The starting design is a 71-residue minibinder that lays two helices against a largely helical surface of its target, a DUF3969 domain-containing protein from Lysinibacillus.

Target sequence: MNKLLLNTTNNEELEKLLLINVIGLIEALKKDLLTIEETEKVLFNPYTMDLLQSKGISKEILEIIHLGTELEDIVSLMPEKLFESLSEIEYESIAQLEQRKAYKFRNKVIESIN

Starting design: SREMERIKREKRIRQLRLAIPGVKEKMEARKRAEEEGELSEGEQEEAAEEDAKDVLKLRWHEAELAELLAQ

Nothing here is measured: every structure and outcome is a prediction.

The binder's first helix forms salt bridges to acidic target residues through Lys8, Lys11, Arg12 and Lys26. Its second helix mixes charged contacts with packing by Leu56, Trp60 and His61. Each round tests a binder mutation against the working design, meaning the best so far.

Q: Does K53L hurt binding?

A: Yes, it is predicted to hurt. Lys53, on the binder's second helix, forms salt bridges with the target's Glu40 and Glu72 and rests against its Pro46. Leucine is hydrophobic and cannot pair with acids, which may be why the variant has no reliably modelled position on the target.

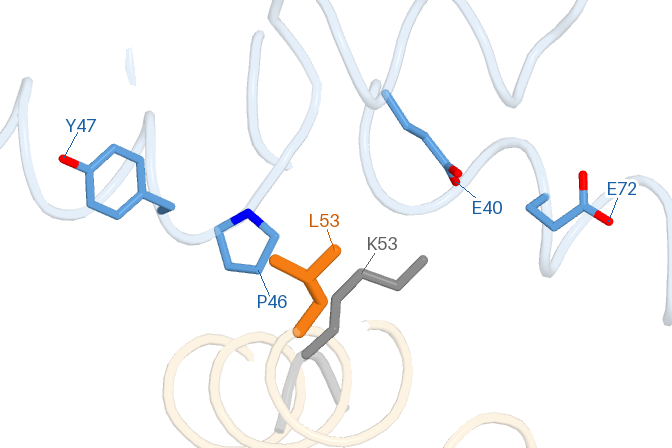
K53L, with the old side chain in gray, the new one in orange, and target residues Glu40, Pro46, Tyr47 and Glu72 in blue. Here and below, any dashes link polar atoms that lie close in one sampled model; some don't hold up in repeat predictions, and the text doesn't count them.

Q: Would K26F help or hurt the interaction?

A: Neither, really, according to the prediction. On the binder's first helix, Lys26 pairs with the target's Asp73, whereas phenylalanine only grazes that residue and nearby Ser76. This salt bridge seems dispensable, but with nothing gained, lysine stays.

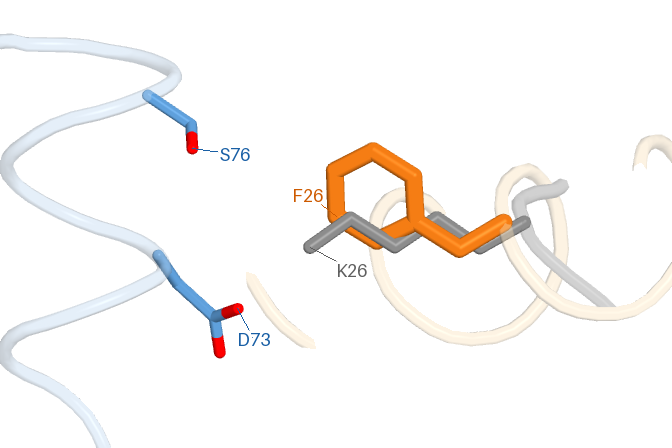
K26F beside target Asp73 and Ser76.

Q: Should K53W be considered a downgrade from the working design?

A: Yes, a predicted downgrade. Tryptophan offers a broad ring for packing, yet no convincing bound arrangement emerges. Extra surface apparently cannot replace lysine's bridges to target Glu40 and Glu72.

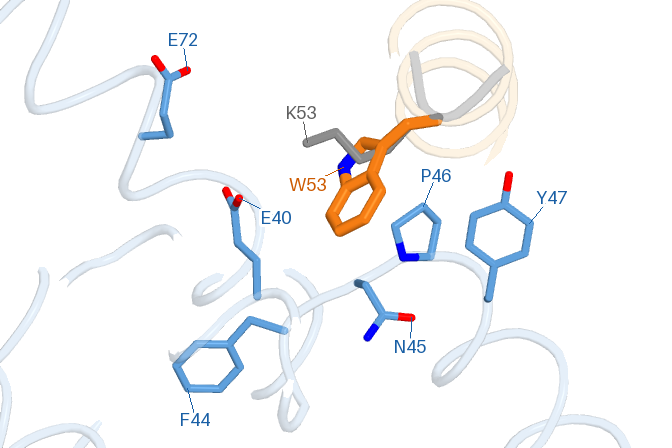
K53W among target residues including Glu40, Pro46, Tyr47 and Glu72.

Q: Would the K53T variant bind more weakly or more strongly?

A: More weakly, the modelling suggests, and its placement is uncertain. Threonine is polar, but it is short and neutral, so it probably cannot serve the two target glutamates as lysine does.

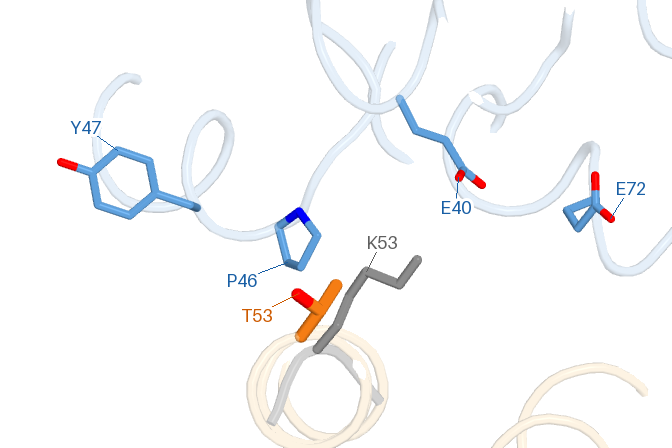
K53T with target Glu40, Pro46, Tyr47 and Glu72.

Q: Does K11Y weaken or strengthen the binder's grip?

A: It weakens the predicted grip. Lys11, on the binder's first helix, bridges the target's Glu84 and Glu88. With tyrosine, the binder cannot be placed with confidence, plausibly because a neutral ring is a poor partner for two acids.

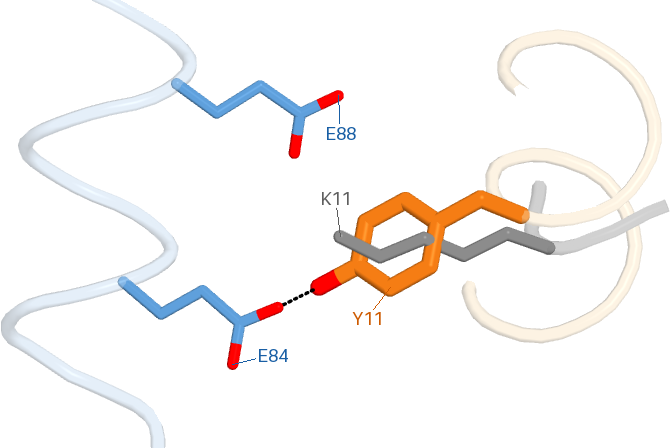
K11Y beside target Glu84 and Glu88.

Q: Does L56W hurt binding?

A: Yes, computed binding suffers. Leu56, on the binder's second helix, nestles against the target's Pro46 and Tyr47. Tryptophan may be too bulky for that spot, although there is no dependable structure of the complex to show a clash.

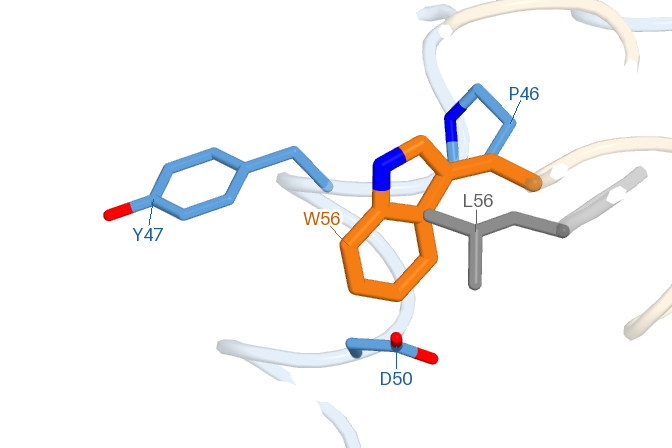
L56W with target Pro46, Tyr47 and Asp50.

Q: Would K26R help or hurt?

A: Neither, as modelled. Arginine keeps lysine's bridge to target Asp73 and adds one to target Glu72. Together with the phenylalanine result, this suggests that charge pairing here counts for little. The binder keeps Lys26.

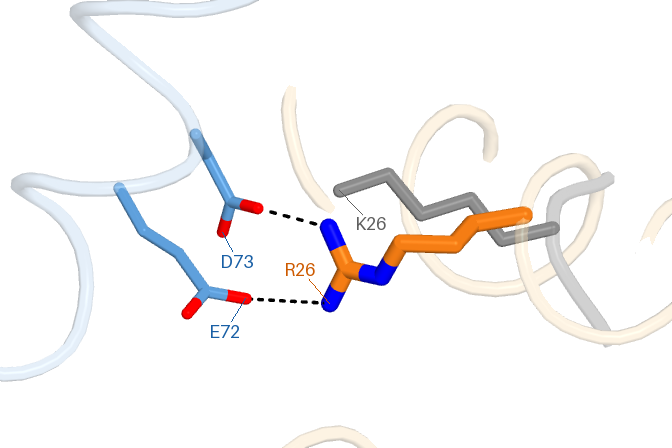
K26R beside target Glu72 and Asp73.

Q: Is the L56I variant a downgrade?

A: No, it is predicted to be a lateral move. Isoleucine matches leucine in size and covers the same target residues, Pro46 and Tyr47, which may explain why it is tolerated where tryptophan is not. Elsewhere, binder Trp60 gains contact with target Leu62, while binder Lys53 loses its bridge to target Glu40. The working design is still the starting one.

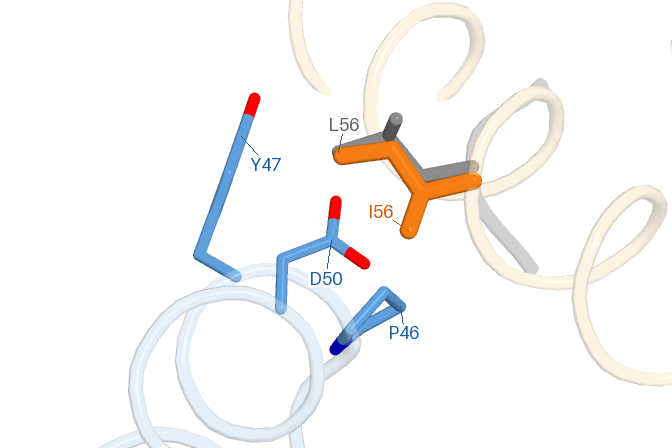
L56I with target Pro46, Tyr47 and Asp50.

Q: Would the K53M variant bind more weakly or more strongly?

A: Weaker binding is expected, and again no trustworthy bound position is found. Methionine is long and flexible like lysine, but uncharged. Since leucine, tryptophan and threonine also lose, the likeliest missing ingredient is a positive charge facing target Glu40 and Glu72.

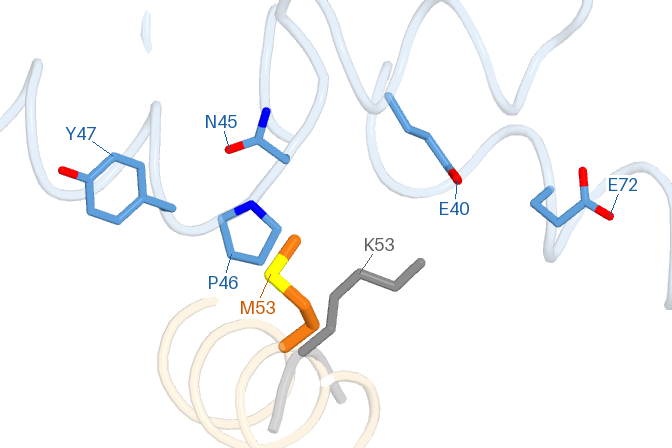
K53M among target Glu40, Asn45, Pro46, Tyr47 and Glu72.

Q: Does E50K weaken or strengthen the grip?

A: It strengthens the modelled grip. Glu50, on the binder's second helix, holds a negative charge close to the target's Glu72. The lysine finds no lasting partner, so the benefit probably comes from relieving repulsion, perhaps with some general attraction to this acidic surface. Binder Lys26 also gains a hydrogen bond to target Ser76. E50K joins the working design.

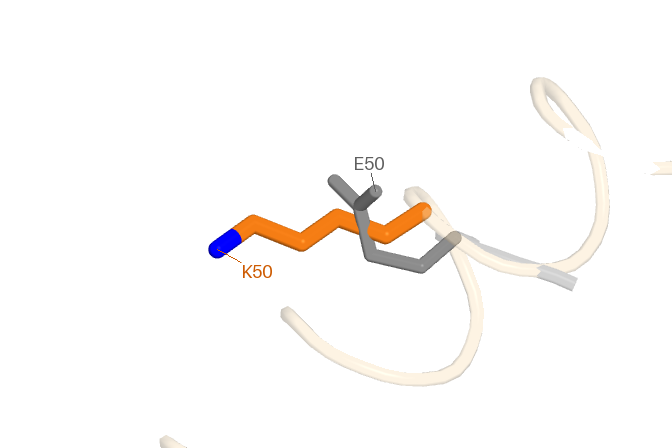
E50K, with no target residue near enough to be drawn.

Q: Does R12V hurt binding?

A: No, predicted binding is essentially unchanged. Arg12, on the binder's first helix, makes a hydrogen bond to target His66, packs against target Leu67 and bridges to target Glu70. Valine merely brushes target Glu88. The binder's Lys11, Lys53 and His61 also lose contacts with the target's Glu88, Glu72 and His66, respectively. The contacts do not explain why this costs so little. Arginine is retained.

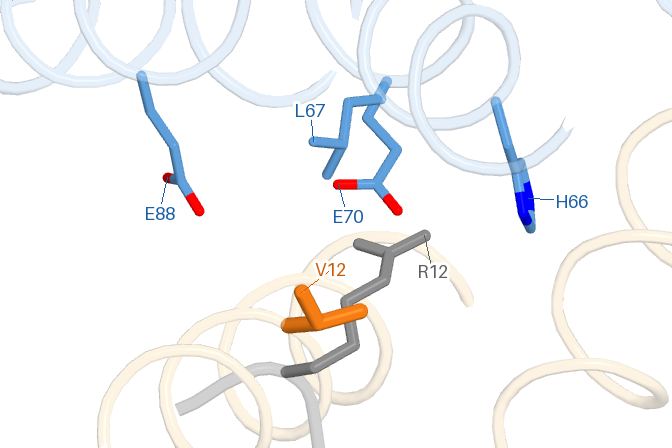
R12V with target His66, Leu67, Glu70 and Glu88.

Q: Would A52L help or hurt the interaction?

A: Neither, in the prediction. Ala52, on the binder's second helix, hardly reaches the target's Tyr47. Leucine settles against that ring, and binder Lys57 picks up contact with target Pro46. The added packing brings no clear benefit, so alanine stays.

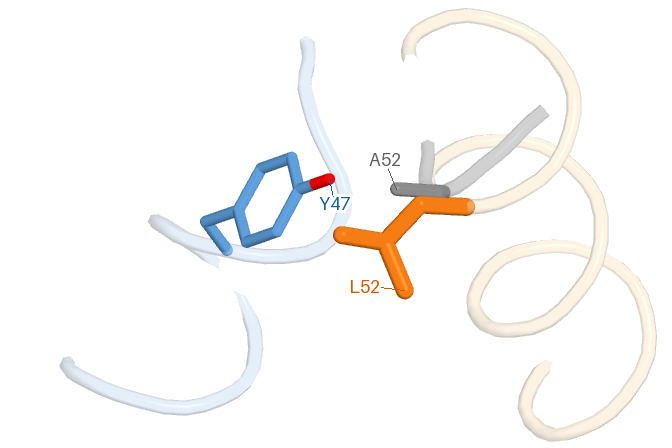
A52L beside target Tyr47.

Q: Should E64R be considered a downgrade?

A: No, it is a large predicted upgrade. Glu64, on the binder's second helix, packs against and hydrogen-bonds to target His66, but lies near the like charge of target Glu63. Arginine gives up the hydrogen bond, keeps the packing and forms a salt bridge with that glutamate. Turning repulsion into attraction is the likely reason for the gain.

Binder Arg12 now also touches and bridges to target Glu63, while target His66 loses its hydrogen bond from that arginine and its packing with binder His61. E64R is carried forward alongside E50K.

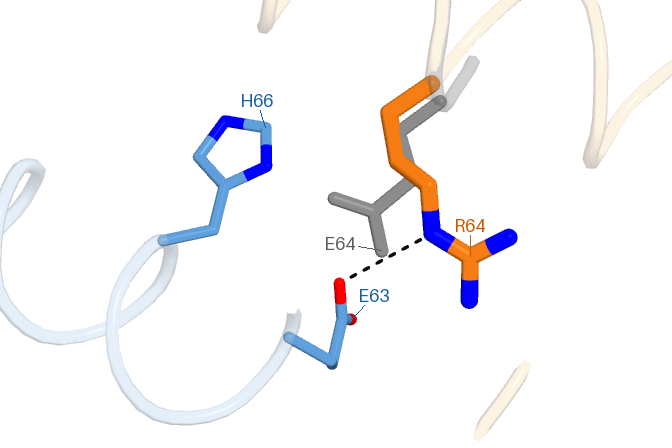
E64R beside target Glu63 and His66.

Q: Would the A19L variant bind more weakly or more strongly?

A: More strongly, by prediction. Ala19, on the binder's first helix, only skims target Asp73. Leucine reaches the target's Glu70 and its loop residue Met78, plausibly burying nonpolar surface that alanine leaves open. Binder Gln15 gains a hydrogen bond to target Glu70 and binder Lys57 meets target Pro46, though binder Arg12 stops packing against target Glu63. A19L enters the working design.

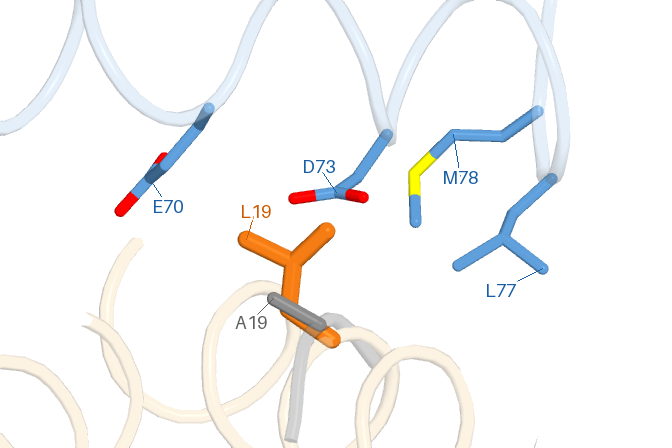
A19L with target Glu70, Asp73, Leu77 and Met78.

Q: Does D54Y weaken or strengthen the grip?

A: It weakens the computed grip. Asp54, on the binder's second helix, sits near another acid, target Glu72. Tyrosine removes that pairing of like charges, lies against the glutamate and hydrogen-bonds to it. Binder Arg12 regains its packing with target Glu63, and a backbone hydrogen bond links binder Lys53 to target Tyr47. These contacts look favorable and leave the loss unexplained.

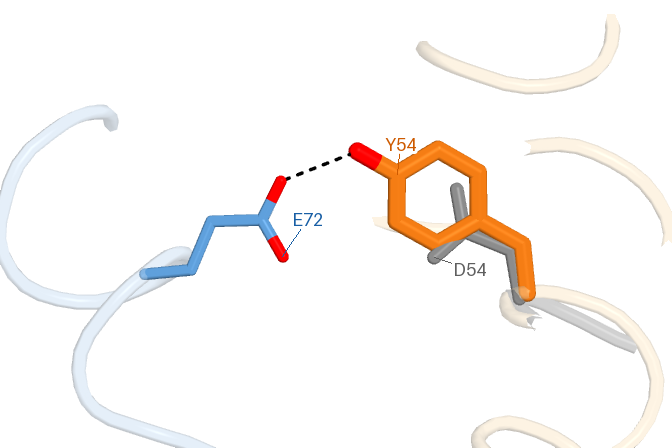
D54Y beside target Glu72.

Q: Does H61Q hurt binding?

A: No, binding is expected to stay about level. His61, on the binder's second helix, hydrogen-bonds to target His66 and leans on target Glu70; glutamine directs both contacts to that glutamate. Among other shifts, binder Arg12 and Trp60 gain contacts with target His66, while binder Gln15 loses its bond to target Glu70. The exchanges may simply cancel, and histidine stays.

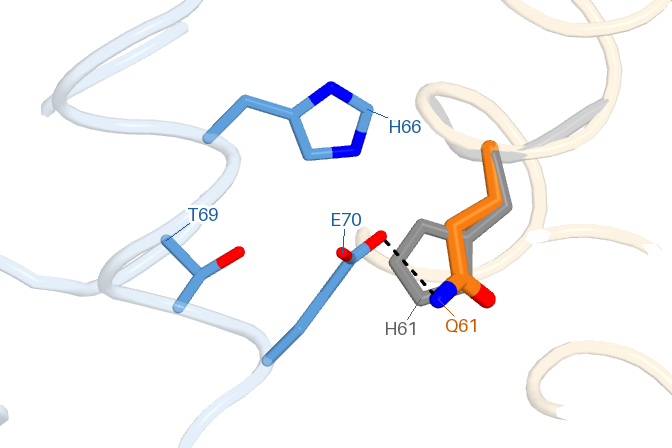
H61Q with target His66, Thr69 and Glu70.

Q: Would D54K help or hurt?

A: It is predicted to hurt. Reversing the charge near target Glu72 yields no stable contact for the new lysine. Binder Lys53 gains packing with target Tyr47, and binder Lys57 loses it with target Pro46. Since tyrosine also loses here, aspartate may have a role these contacts miss, perhaps in positioning neighboring binder side chains.

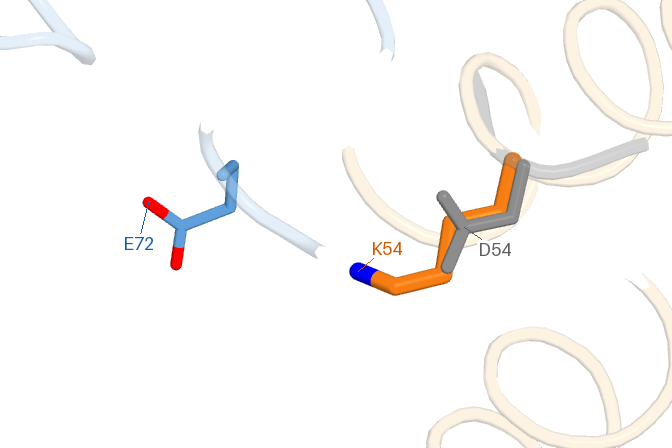
D54K beside target Glu72.

Q: Is the V23H variant a downgrade from the working design?

A: Yes, a downgrade as modelled. Val23, on the binder's first helix, sits against target Asp73, which histidine scarcely contacts. Binder Lys26 also loses its hydrogen bond to target Ser76. New contacts from binder Lys53 to target Tyr47 and from binder His61 to target Asp73 apparently do not compensate. The compact valine seems the better fit and stays.

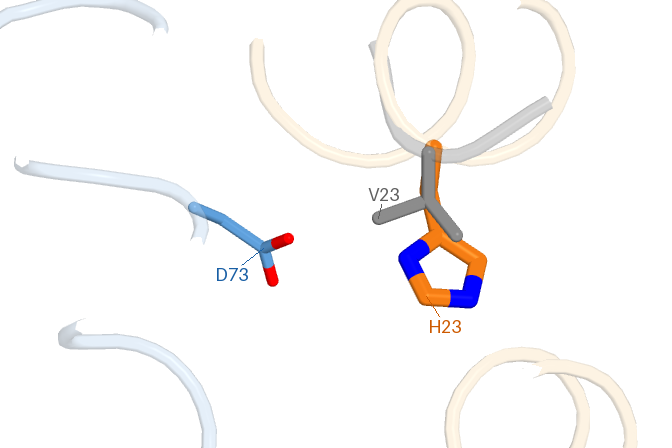
V23H beside target Asp73.

The best design overall is E50K+E64R+A19L. It is predicted to bind far better than the start, with a confidently modelled interface.

Final design: SREMERIKREKRIRQLRLLIPGVKEKMEARKRAEEEGELSEGEQEEAAEKDAKDVLKLRWHEARLAELLAQ

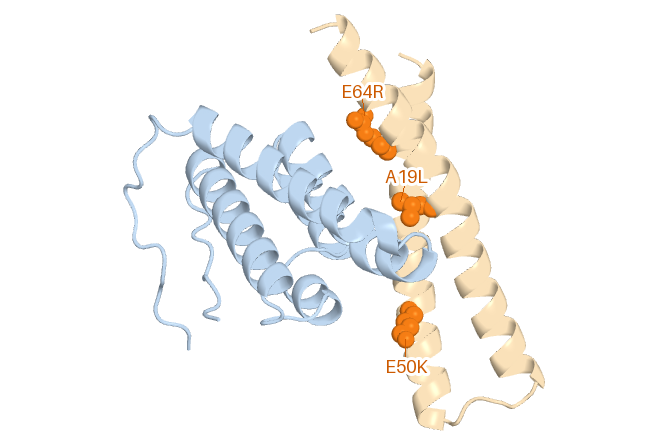
The whole final complex, with the target in pale blue, the binder in pale orange and the side chains changed by E50K+E64R+A19L as orange spheres.

Against this acidic target, the predictions favor well-placed positive charge: binder Lys53 facing target Glu40 and Glu72, binder Lys11 facing target Glu84 and Glu88, and binder Arg64 facing target Glu63. Lysine is also preferred to glutamate at binder position 50, even without a direct partner. For packing, they favor moderately sized hydrophobic side chains on the binder: leucine at 19 against target Met78, valine at 23 against target Asp73, and leucine or isoleucine at 56 against target Pro46 and Tyr47. Binder Lys57 and Trp60 also sit in the interface but are untested, while positions 12, 26, 52 and 61 tolerate the substitutions tried.

On the binder, the predictions discourage neutral replacements at 53, tyrosine at 11, glutamate at 50 or 64, tryptophan at 56 and histidine at 23. They also caution against removing every acid that faces another, since binder Asp54 fares better than either tyrosine or lysine despite lying close to the target's Glu72.